The target is an XkdN-like protein from Bacillaceae.

Target sequence: MANTSQDVLSAFLTAEIKVEKPVSIPRLGVELIVKALDGKTIGKINEQSTHYVVRGSKREPQLDEQKFGGLLIASACTNISFGDPQMLERYSASDAGDCVQKALLAGEMAKLTKEIMKISGFEDFNDQIEEAKN

Starting antibody Fv: VH: QVQLVQSGAEVKKPGSSVKVSCKASGGTFTNYSIHWVRQAPGQGLEWIGRIDFGDGETNYNQKFKGRATITADKSTSTAYMELSSLRSEDTAVYYCAREFSLIPGLLLYWGQGTLVTVSS VL: QIQLTQSPSSLSASVGDRVTITCSASSSVNYIYWYQQKPGKAPKAWIYYTTILMSGVPSRFSGSGSGTDYTLTISSLQPEDFATYYCQQYYNKLVTFGGGTKVEIK

A model of the two together, with the target as the first chain:
């Protein structure tokens, strides 16, 4: 592919503004639509998902796996708001991320997270190889 | 809170075997991978292998095939790494690490390390 | 199996210096992870997916790169940053670490 300034400009000018993908949740009989997230957004989710643990005499940050997944999915999902008052009440949830954790199964969260990271450009081109293994 | 606690330090003779344990606790994901990484004194990190708690699949650094055996007991949430035919070059701190369930290959949670000393 | 070559193997720098560490892969990968390790401690995940900082990692750290060539940069070195840094790749369930770059006080 030739990388002239005009070729690069044309690619940016014709790029899709919105990158979204449906993800099936068979248990609920629906598809959740997820959008790409940028590194800044994921960085904020990373910070929000961190708690501190005591190791010896120091307090050290530790990423909360469930909270990360919950906030990531809540931020990326476009066809339902997990922060909707009806959703929060139904699942006795304190916020959208907590609602995701209570509304979805661990396997569903793992599936959604994988697809969100993939569409966001962070997962490698080897996804098909990893899926084919076992 | 995910925590990994390893068995205590070992002193071994050349030619013998060592088996290090790593008990995982905390977290809500039940299908995760435990990796084993060692570090000889003054040296870098060296990946030994991994085991998937979901299906028992193992993968090894080619350097350790035939000497390293990684197993898991799902009922106790404990992974084991056994290294046979020990040599003085196997003197190292042996770490277990659990990858972040949502980001493949990221070794997010680490045990405290187990010093294995191989001497005559 | 992919090999990772880090450069330099060690460096000596002063507080306030800009430090750049490189990681070269023997074949193309989509991303690299970085770890920080201090003496006597287990490594800590530092940067994942090439550019994303773990929580608690100061903004003076950044990661970049693509294909076979990746970098970790510290824009203004601080006393707590003296450590050894490792790059890591993950491909087909296999992990490879770089040889490490020790950052020492000058």
């Amino acid at each position: 592919m030739a990388n002239t300034s005009q070729d690069v400009l044309s690619a940016f000018l014709t790029a899709e503004i919105k990158v979204e993908k449906p993800v099936s949740i068979p248990r609920l009989g629906v598809e959740l639509i997820v959008k790409a997230l940028d590194g800044k957004t994921i960085g904020k989710i990373n910070e929000q998902s961190t708690h501190y643990v005591v190791r010896g005499s120091k307090r050290e940050p530790q990423l909360d796996e469930q909270k990360f997944g919950g906030l990531l999915i809540a931020s990326a999902c476009t066809n339902i708001s997990f922060g909707d008052p009806q959703m929060l009440e139904r699942y006795s949830a304190s916020d959208a991320g907590d609602c995701v954790q209570k509304a979805l199964l661990a396997g569903e969260m793992a599936k959604l997270t994988k697809e969100i990271m993939k569409i966001s450009g962070f997962e490698d081109f080897n996804d098909q190889i990893e899926e084919a293994k076992n | 809170q995910v925590q990994l606690v390893q068995s205590g330090a070992e002193v071994k003779k050349p030619g013998s075997s060592v088996k290090v344990s790593c008990k995982a606790s905390g977290g809500t994901f039940t299908n995760y991978s435990i990796h084993w990484v060692r570090q000889a004194p003054g040296q870098g990190l060296e990946w030994i292998g991994r085991i998937d708690f979901g299906d028992g699949e193992t993968n090894y650094n080619q350097k350790f095939k035939g000497r390293a055996t990684i197993t898991a007991d799902k009922s106790t949430s404990t992974a084991y790494m056994e290294l046979s035919s020990l040599r003085s070059e196997d003197t190292a701190v042996y770490y277990c690490a659990r990858e972040f369930s949502l980001i493949p290959g990221l070794l997010l949670y680490w045990g405290q390390g187990t010093l294995v000393t191989v001497s005559s | 199996q992919i090999q990772l070559t880090q450069s330099p193997s060690s460096l000596s720098a002063s507080v306030g210096d800009r430090v750049t560490i490189t990681c070269s892969a023997s074949s193309s990968v989509n991303y690299i992870y970085w770890y920080q390790q201090k003496p006597g401690k287990a490594p800590k995940a530092w940067i994942y997916y090439t550019t994303i900082l773990m929580s608690g990692v100061p903004s003076r750290f950044s990661g970049s790169g693509s294909g076979t060539d990746y970098t970790l940069t510290i824009s203004s070195l601080q006393p707590e940053d003296f450590a050894t840094y490792y790059c890591q790749q993950y491909y087909n369930k296999l992990v490879t670490f770089g040889g490490g770059t020790k950052v020492e006080i000058k």

Every structure and outcome here is computed, and none rests on a measurement.

## Candidate 1

The swaps are L to W at position H:102 and N to K at position L:30 (H: and L: mark the antibody's heavy and light chains, each numbered sequentially; target residues have no prefix). Their predicted binding outlook is positive.

In CDR-H3, H:L102 touches A110 and T113. The larger tryptophan keeps both, reaches F68, G69 and M109, and hydrogen-bonds to the backbone of E65. A broad ring with an NH donor plausibly suits this helical surface, though H:I103 loses its packing against M117. In CDR-L1, H:K30 only grazes F125, where asparagine had packed. Tryptophan is the likelier contributor, but the swaps are not tested separately. Both enter the parent sequence, the best design so far.

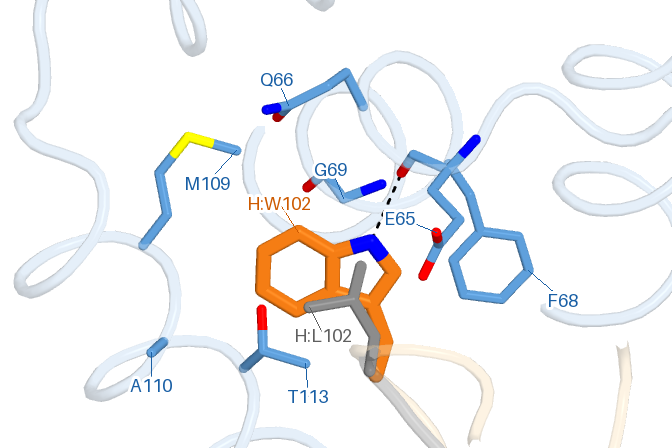
L to W at position H:102 is shown near E65, F68, G69, M109, A110 and T113, with the old side chain gray, the new one orange and target residues blue. The close-ups each come from a single predicted structure, whose polar contacts are dashed; a bond that most other predictions lack is treated as absent in the text.

## Candidate 2

With F to L at position H:29, S to I at H:33, W to L at H:102 and K to N at L:30, the modelled complex seems more loosely bound.

Leucine at H:102 retreats to A110 and T113 and gives up the hydrogen bond. In CDR-H1, H:L29 only brushes Q66, on which phenylalanine had rested, while H:33 has no stable contact either way. The smaller side chains at H:29 and H:102 may explain the loss. The parent sequence stands.

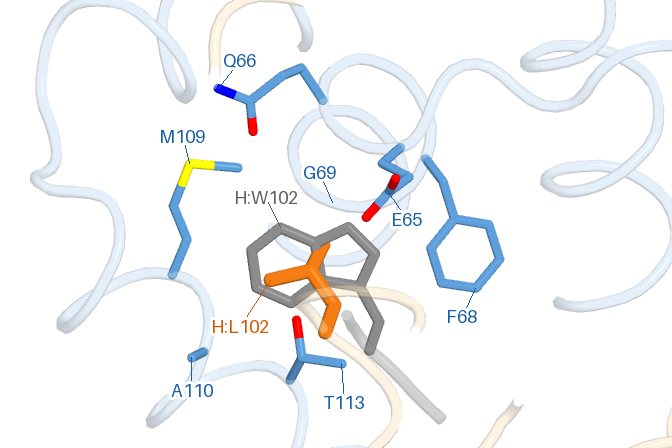
W to L at position H:102 is shown with E65, F68, M109, A110 and T113.

## Candidate 3

Combining F to S at position H:29, S to D at H:101, W to L at H:102 and K to N at L:30 seems to diminish predicted affinity sharply.

No reliable pose emerges, so only the old contacts offer clues. H:S101 hydrogen-bonds to E65 through both backbone and side chain. Aspartate would put a negative charge beside that glutamate just as the neighbouring tryptophan is removed. None of the swaps is kept.

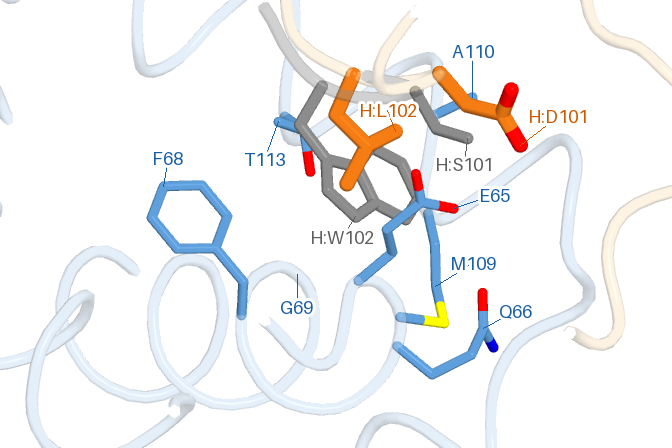
W to L at position H:102 and S to D at H:101 appear with E65, Q66, F68 and T113.

## Candidate 4

Consider F to L at position H:100, Y to G at H:109, S to D at L:55 and Y to F at L:91. Together they are predicted to hurt binding severely.

The antibody cannot be placed with confidence. In the parent sequence, H:F100 lies against L63, E65 and F68, H:Y109 hydrogen-bonds to E65, L:S55 bonds to N46 and T50, and L:Y91 meets F125 and N126. With so many sites disturbed, no single swap can be blamed, and all are dropped.

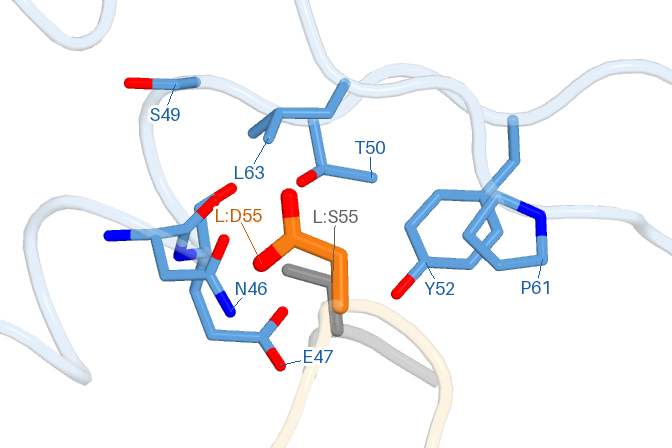
S to D at position L:55 is overlaid on the parent pose near N46, E47, T50 and P61.

## Candidate 5

In the variant with L to I at position H:108 and I to Q at L:52, predicted recognition of the target is far poorer than in the parent sequence.

L:I52, in CDR-L2, sits against G39 and I42 on a target helix, whereas polar glutamine merely skims G39. H:108 loses its faint contact with L63, and adjacent H:Y109 stops packing against E65. Lost packing is a plausible cause, and neither swap is retained.

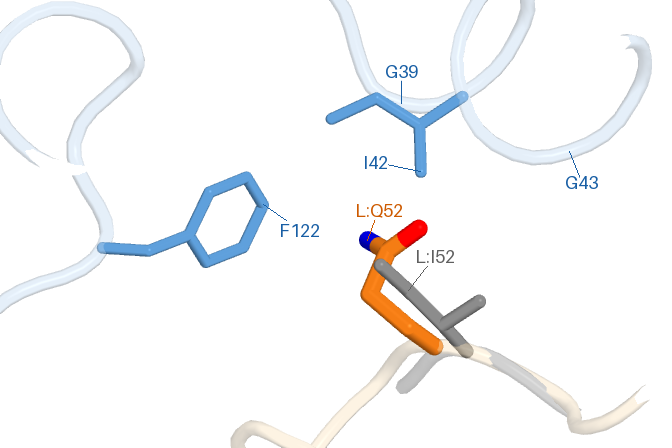
I to Q at position L:52 is shown with G39, I42, G43 and F122.

## Candidate 6

For S to T at position H:33 and P to S at H:104, the computed binding outlook is positive.

Proline at H:104 hardly reaches D124. Serine supplies a hydroxyl that hydrogen-bonds to E123 in the same target loop. L:Y49 also gains a bond to E123 and L:Y48 one to N46, while L:S55 loses its bond to the N46 backbone. H:33 still makes no lasting contact, so H:S104 offers the more direct explanation, although threonine could act indirectly. Both swaps carry forward.

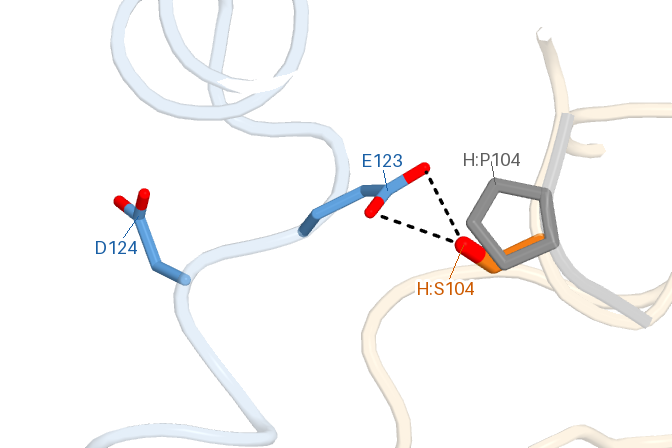
P to S at position H:104 is shown beside E123 and D124.

## Candidate 7

With S to D at position H:101 and S to T at L:55, the complex is predicted to be much more loosely bound.

As in candidate 3, a design containing H:D101 has no dependable pose, consistent with repulsion from E65. However, threonine's extra methyl group might also disturb the bonds from L:55 to N46 and T50. The parent sequence is unchanged.

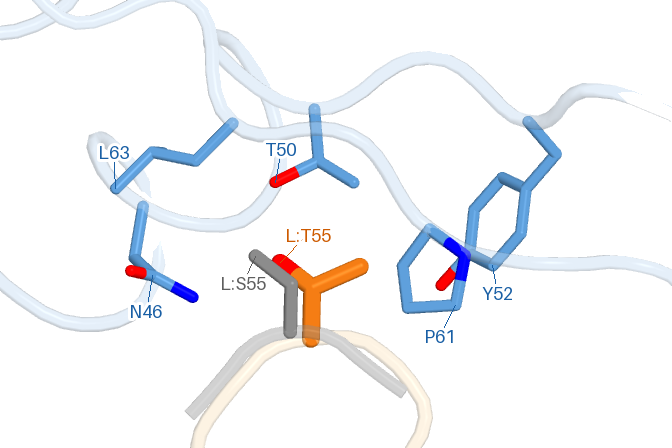
S to T at position L:55 is overlaid on the parent pose near N46, T50 and P61.

## Candidate 8

S to I at position H:101 seems to enhance predicted affinity.

Isoleucine keeps the backbone hydrogen bond to E65 and replaces the side-chain bond with packing against that residue. This single swap shows that the hydroxyl is dispensable in the model. Glutamate has a nonpolar stem beneath its charge, which may explain why a hydrophobic neighbour suits it. H:I101 joins the parent sequence.

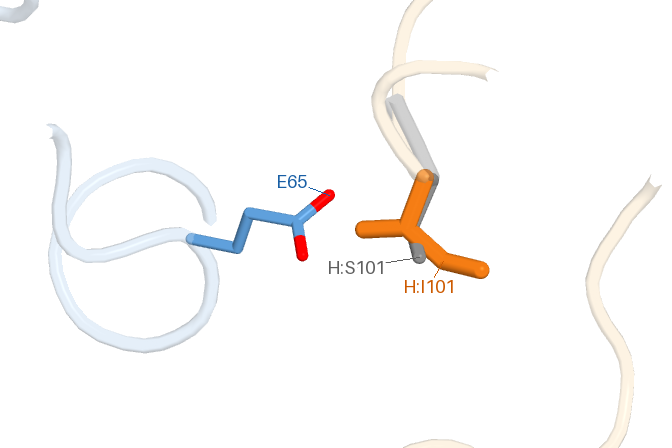
S to I at position H:101 is shown beside E65.

## Candidate 9

Take F to W at position H:29 and F to T at H:100. The pair is expected to hurt binding greatly.

H:29 trades Q66 for A106. Threonine at H:100 loses the ring's contacts with L63 and F68 and scarcely reaches E65. Leaving that hydrophobic patch uncovered is the likelier cost, though H:W29 may contribute. Both swaps are discarded.

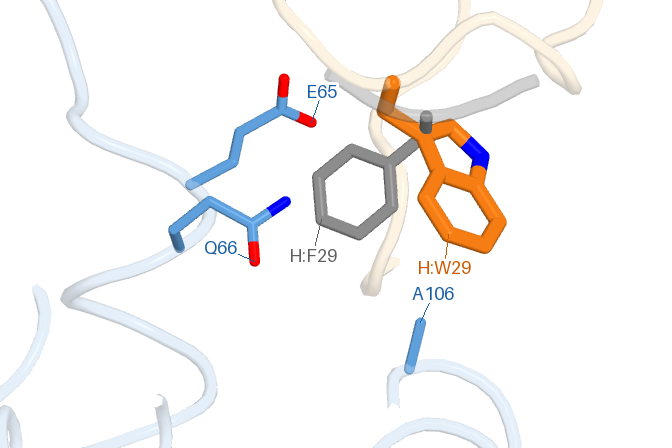
F to W at position H:29 is shown with E65, Q66 and A106.

## Candidate 10

In the variant with N to D at position L:92, predicted recognition is about equal to that of the parent sequence.

This CDR-L3 asparagine only brushes I129 and E130, and aspartate makes no steady contact. L:K30 loses its packing on F125 at no evident cost. The position appears peripheral, and the parent sequence keeps asparagine.

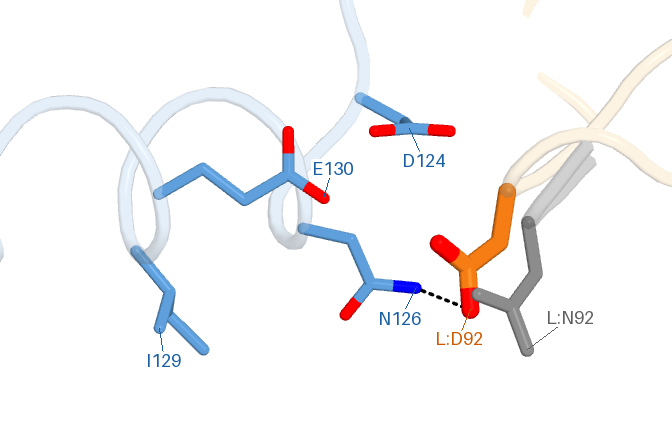
N to D at position L:92 is shown with D124, N126, I129 and E130.

## Candidate 11

For F to Y at position H:100, W to M at H:102, Y to H at L:49 and K to Y at L:93, the predicted binding outlook is strongly negative.

The pose is too uncertain to interpret. L:K93 had only grazed E130, but the other swaps alter well-engaged aromatics: H:F100, H:W102 and L:Y49, which lies against M117, F122 and E123. Their individual costs cannot be separated, and the parent sequence stands.

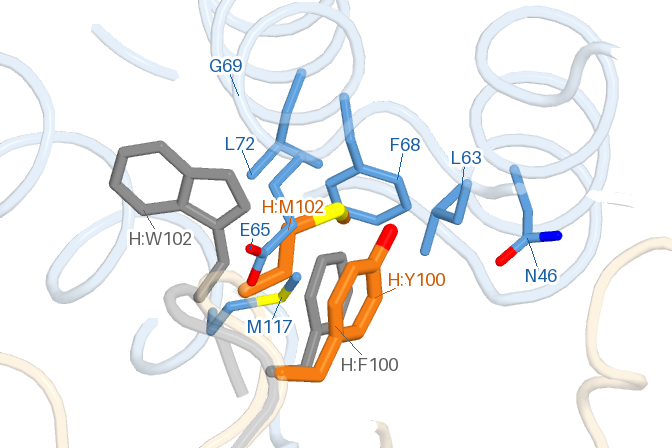
W to M at position H:102 and F to Y at H:100 are overlaid on the parent pose near L63, E65, F68 and G69.

## Candidate 12

With I to V at position H:103, the modelled complex seems about as tightly bound as before.

Isoleucine lightly touches M117 and E123, and the shorter valine still skims M117. There is apparently little to lose here. The parent sequence retains isoleucine.

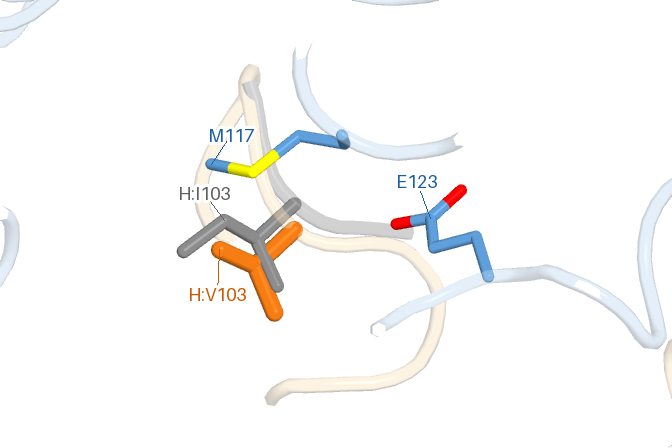
I to V at position H:103 is shown beside M117 and E123.

## Candidate 13

W to G at position H:102, together with K to N at L:30, seems to diminish predicted affinity greatly.

Glycine loses tryptophan's hydrogen bond and broad packing, leaving only glancing contacts, and the antibody shifts on the target. L:K30, which by now forms a salt bridge with D124 and packs against F125, gives way to an asparagine that hardly reaches D124. Both losses may matter, and neither swap is kept.

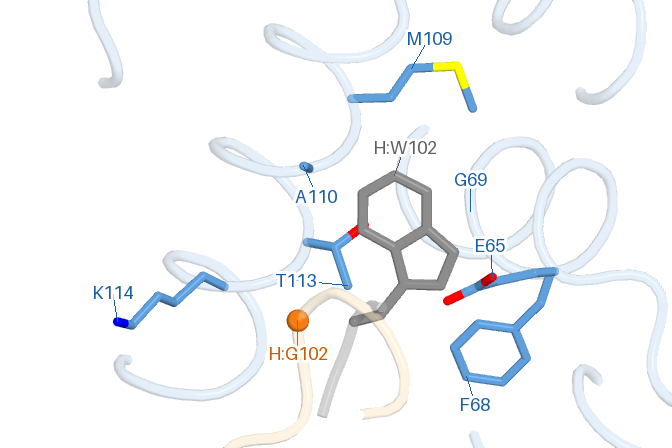
W to G at position H:102 is shown with E65, F68, M109, T113 and K114.

## Candidate 14

Consider Y to H at position L:31, L to R at L:53, M to Q at L:54 and N to D at L:92. Together they are predicted to help binding.

Histidine at L:31 keeps tyrosine's contact with F122 but leaves N126, hydrogen-bonding to the backbone of G121 instead. L:53 and L:54 remain in marginal contact with N46. L:D92, neutral in effect when tried alone, now packs against I129. Elsewhere, H:W102 gains packing on E65 and H:I103 on M117, while L:K30 loses F125. The gain belongs to the set, and all four swaps are kept.

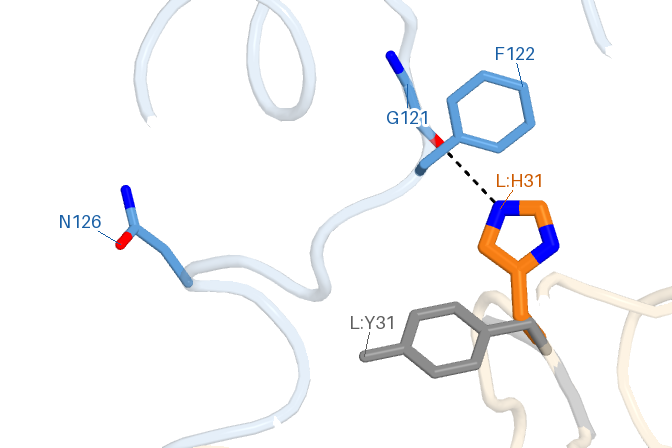
Y to H at position L:31 is shown with G121, F122 and N126.

## The resulting design and its lessons

Candidate 14 is the best overall and is predicted to bind far better than the starting antibody.

Its sequence: VH: QVQLVQSGAEVKKPGSSVKVSCKASGGTFTNYTIHWVRQAPGQGLEWIGRIDFGDGETNYNQKFKGRATITADKSTSTAYMELSSLRSEDTAVYYCAREFIWISGLLLYWGQGTLVTVSS VL: QIQLTQSPSSLSASVGDRVTITCSASSSVKHIYWYQQKPGKAPKAWIYYTTIRQSGVPSRFSGSGSGTDYTLTISSLQPEDFATYYCQQYYDKLVTFGGGTKVEIK

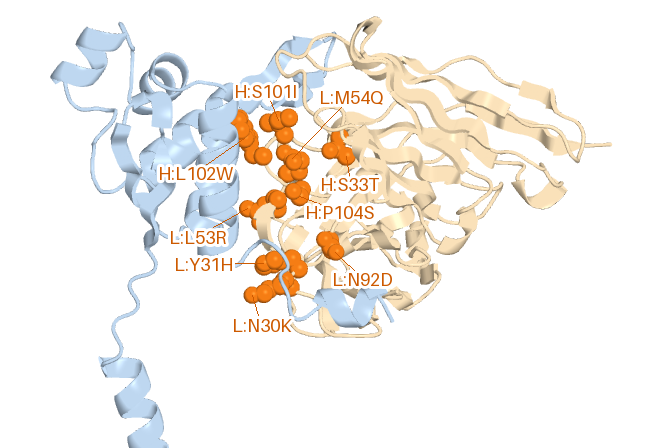
The whole final complex is shown with the target pale blue, the antibody pale orange and the side chains that differ from the start as orange spheres.

The predictions favor an aromatic core in CDR-H3, with phenylalanine at H:100 over L63 and F68, and tryptophan at H:102 spanning F68, G69, M109, A110 and T113. Every candidate that replaces either fares worse, although always alongside other swaps. E65 is the hub, taking a salt bridge from H:R98 and hydrogen bonds from H:I101, H:W102 and H:Y109. Isoleucine at H:101 is the only improvement isolated by a single swap.

Around this core, the favored designs keep nonpolar L:I52 against G39 and I42, the small hydroxyl side chain of L:S55 at N46 and T50, and aromatic L:Y49 over M117 and F122. They also offer hydrogen-bond donors to the loop from G121 to D124, notably L:H31 and L:Y49. H:103 and L:92 tolerate conservative changes.

The predictions argue against a negative charge beside E65, smaller side chains at H:100 or H:102, and, more tentatively, a polar residue at L:52.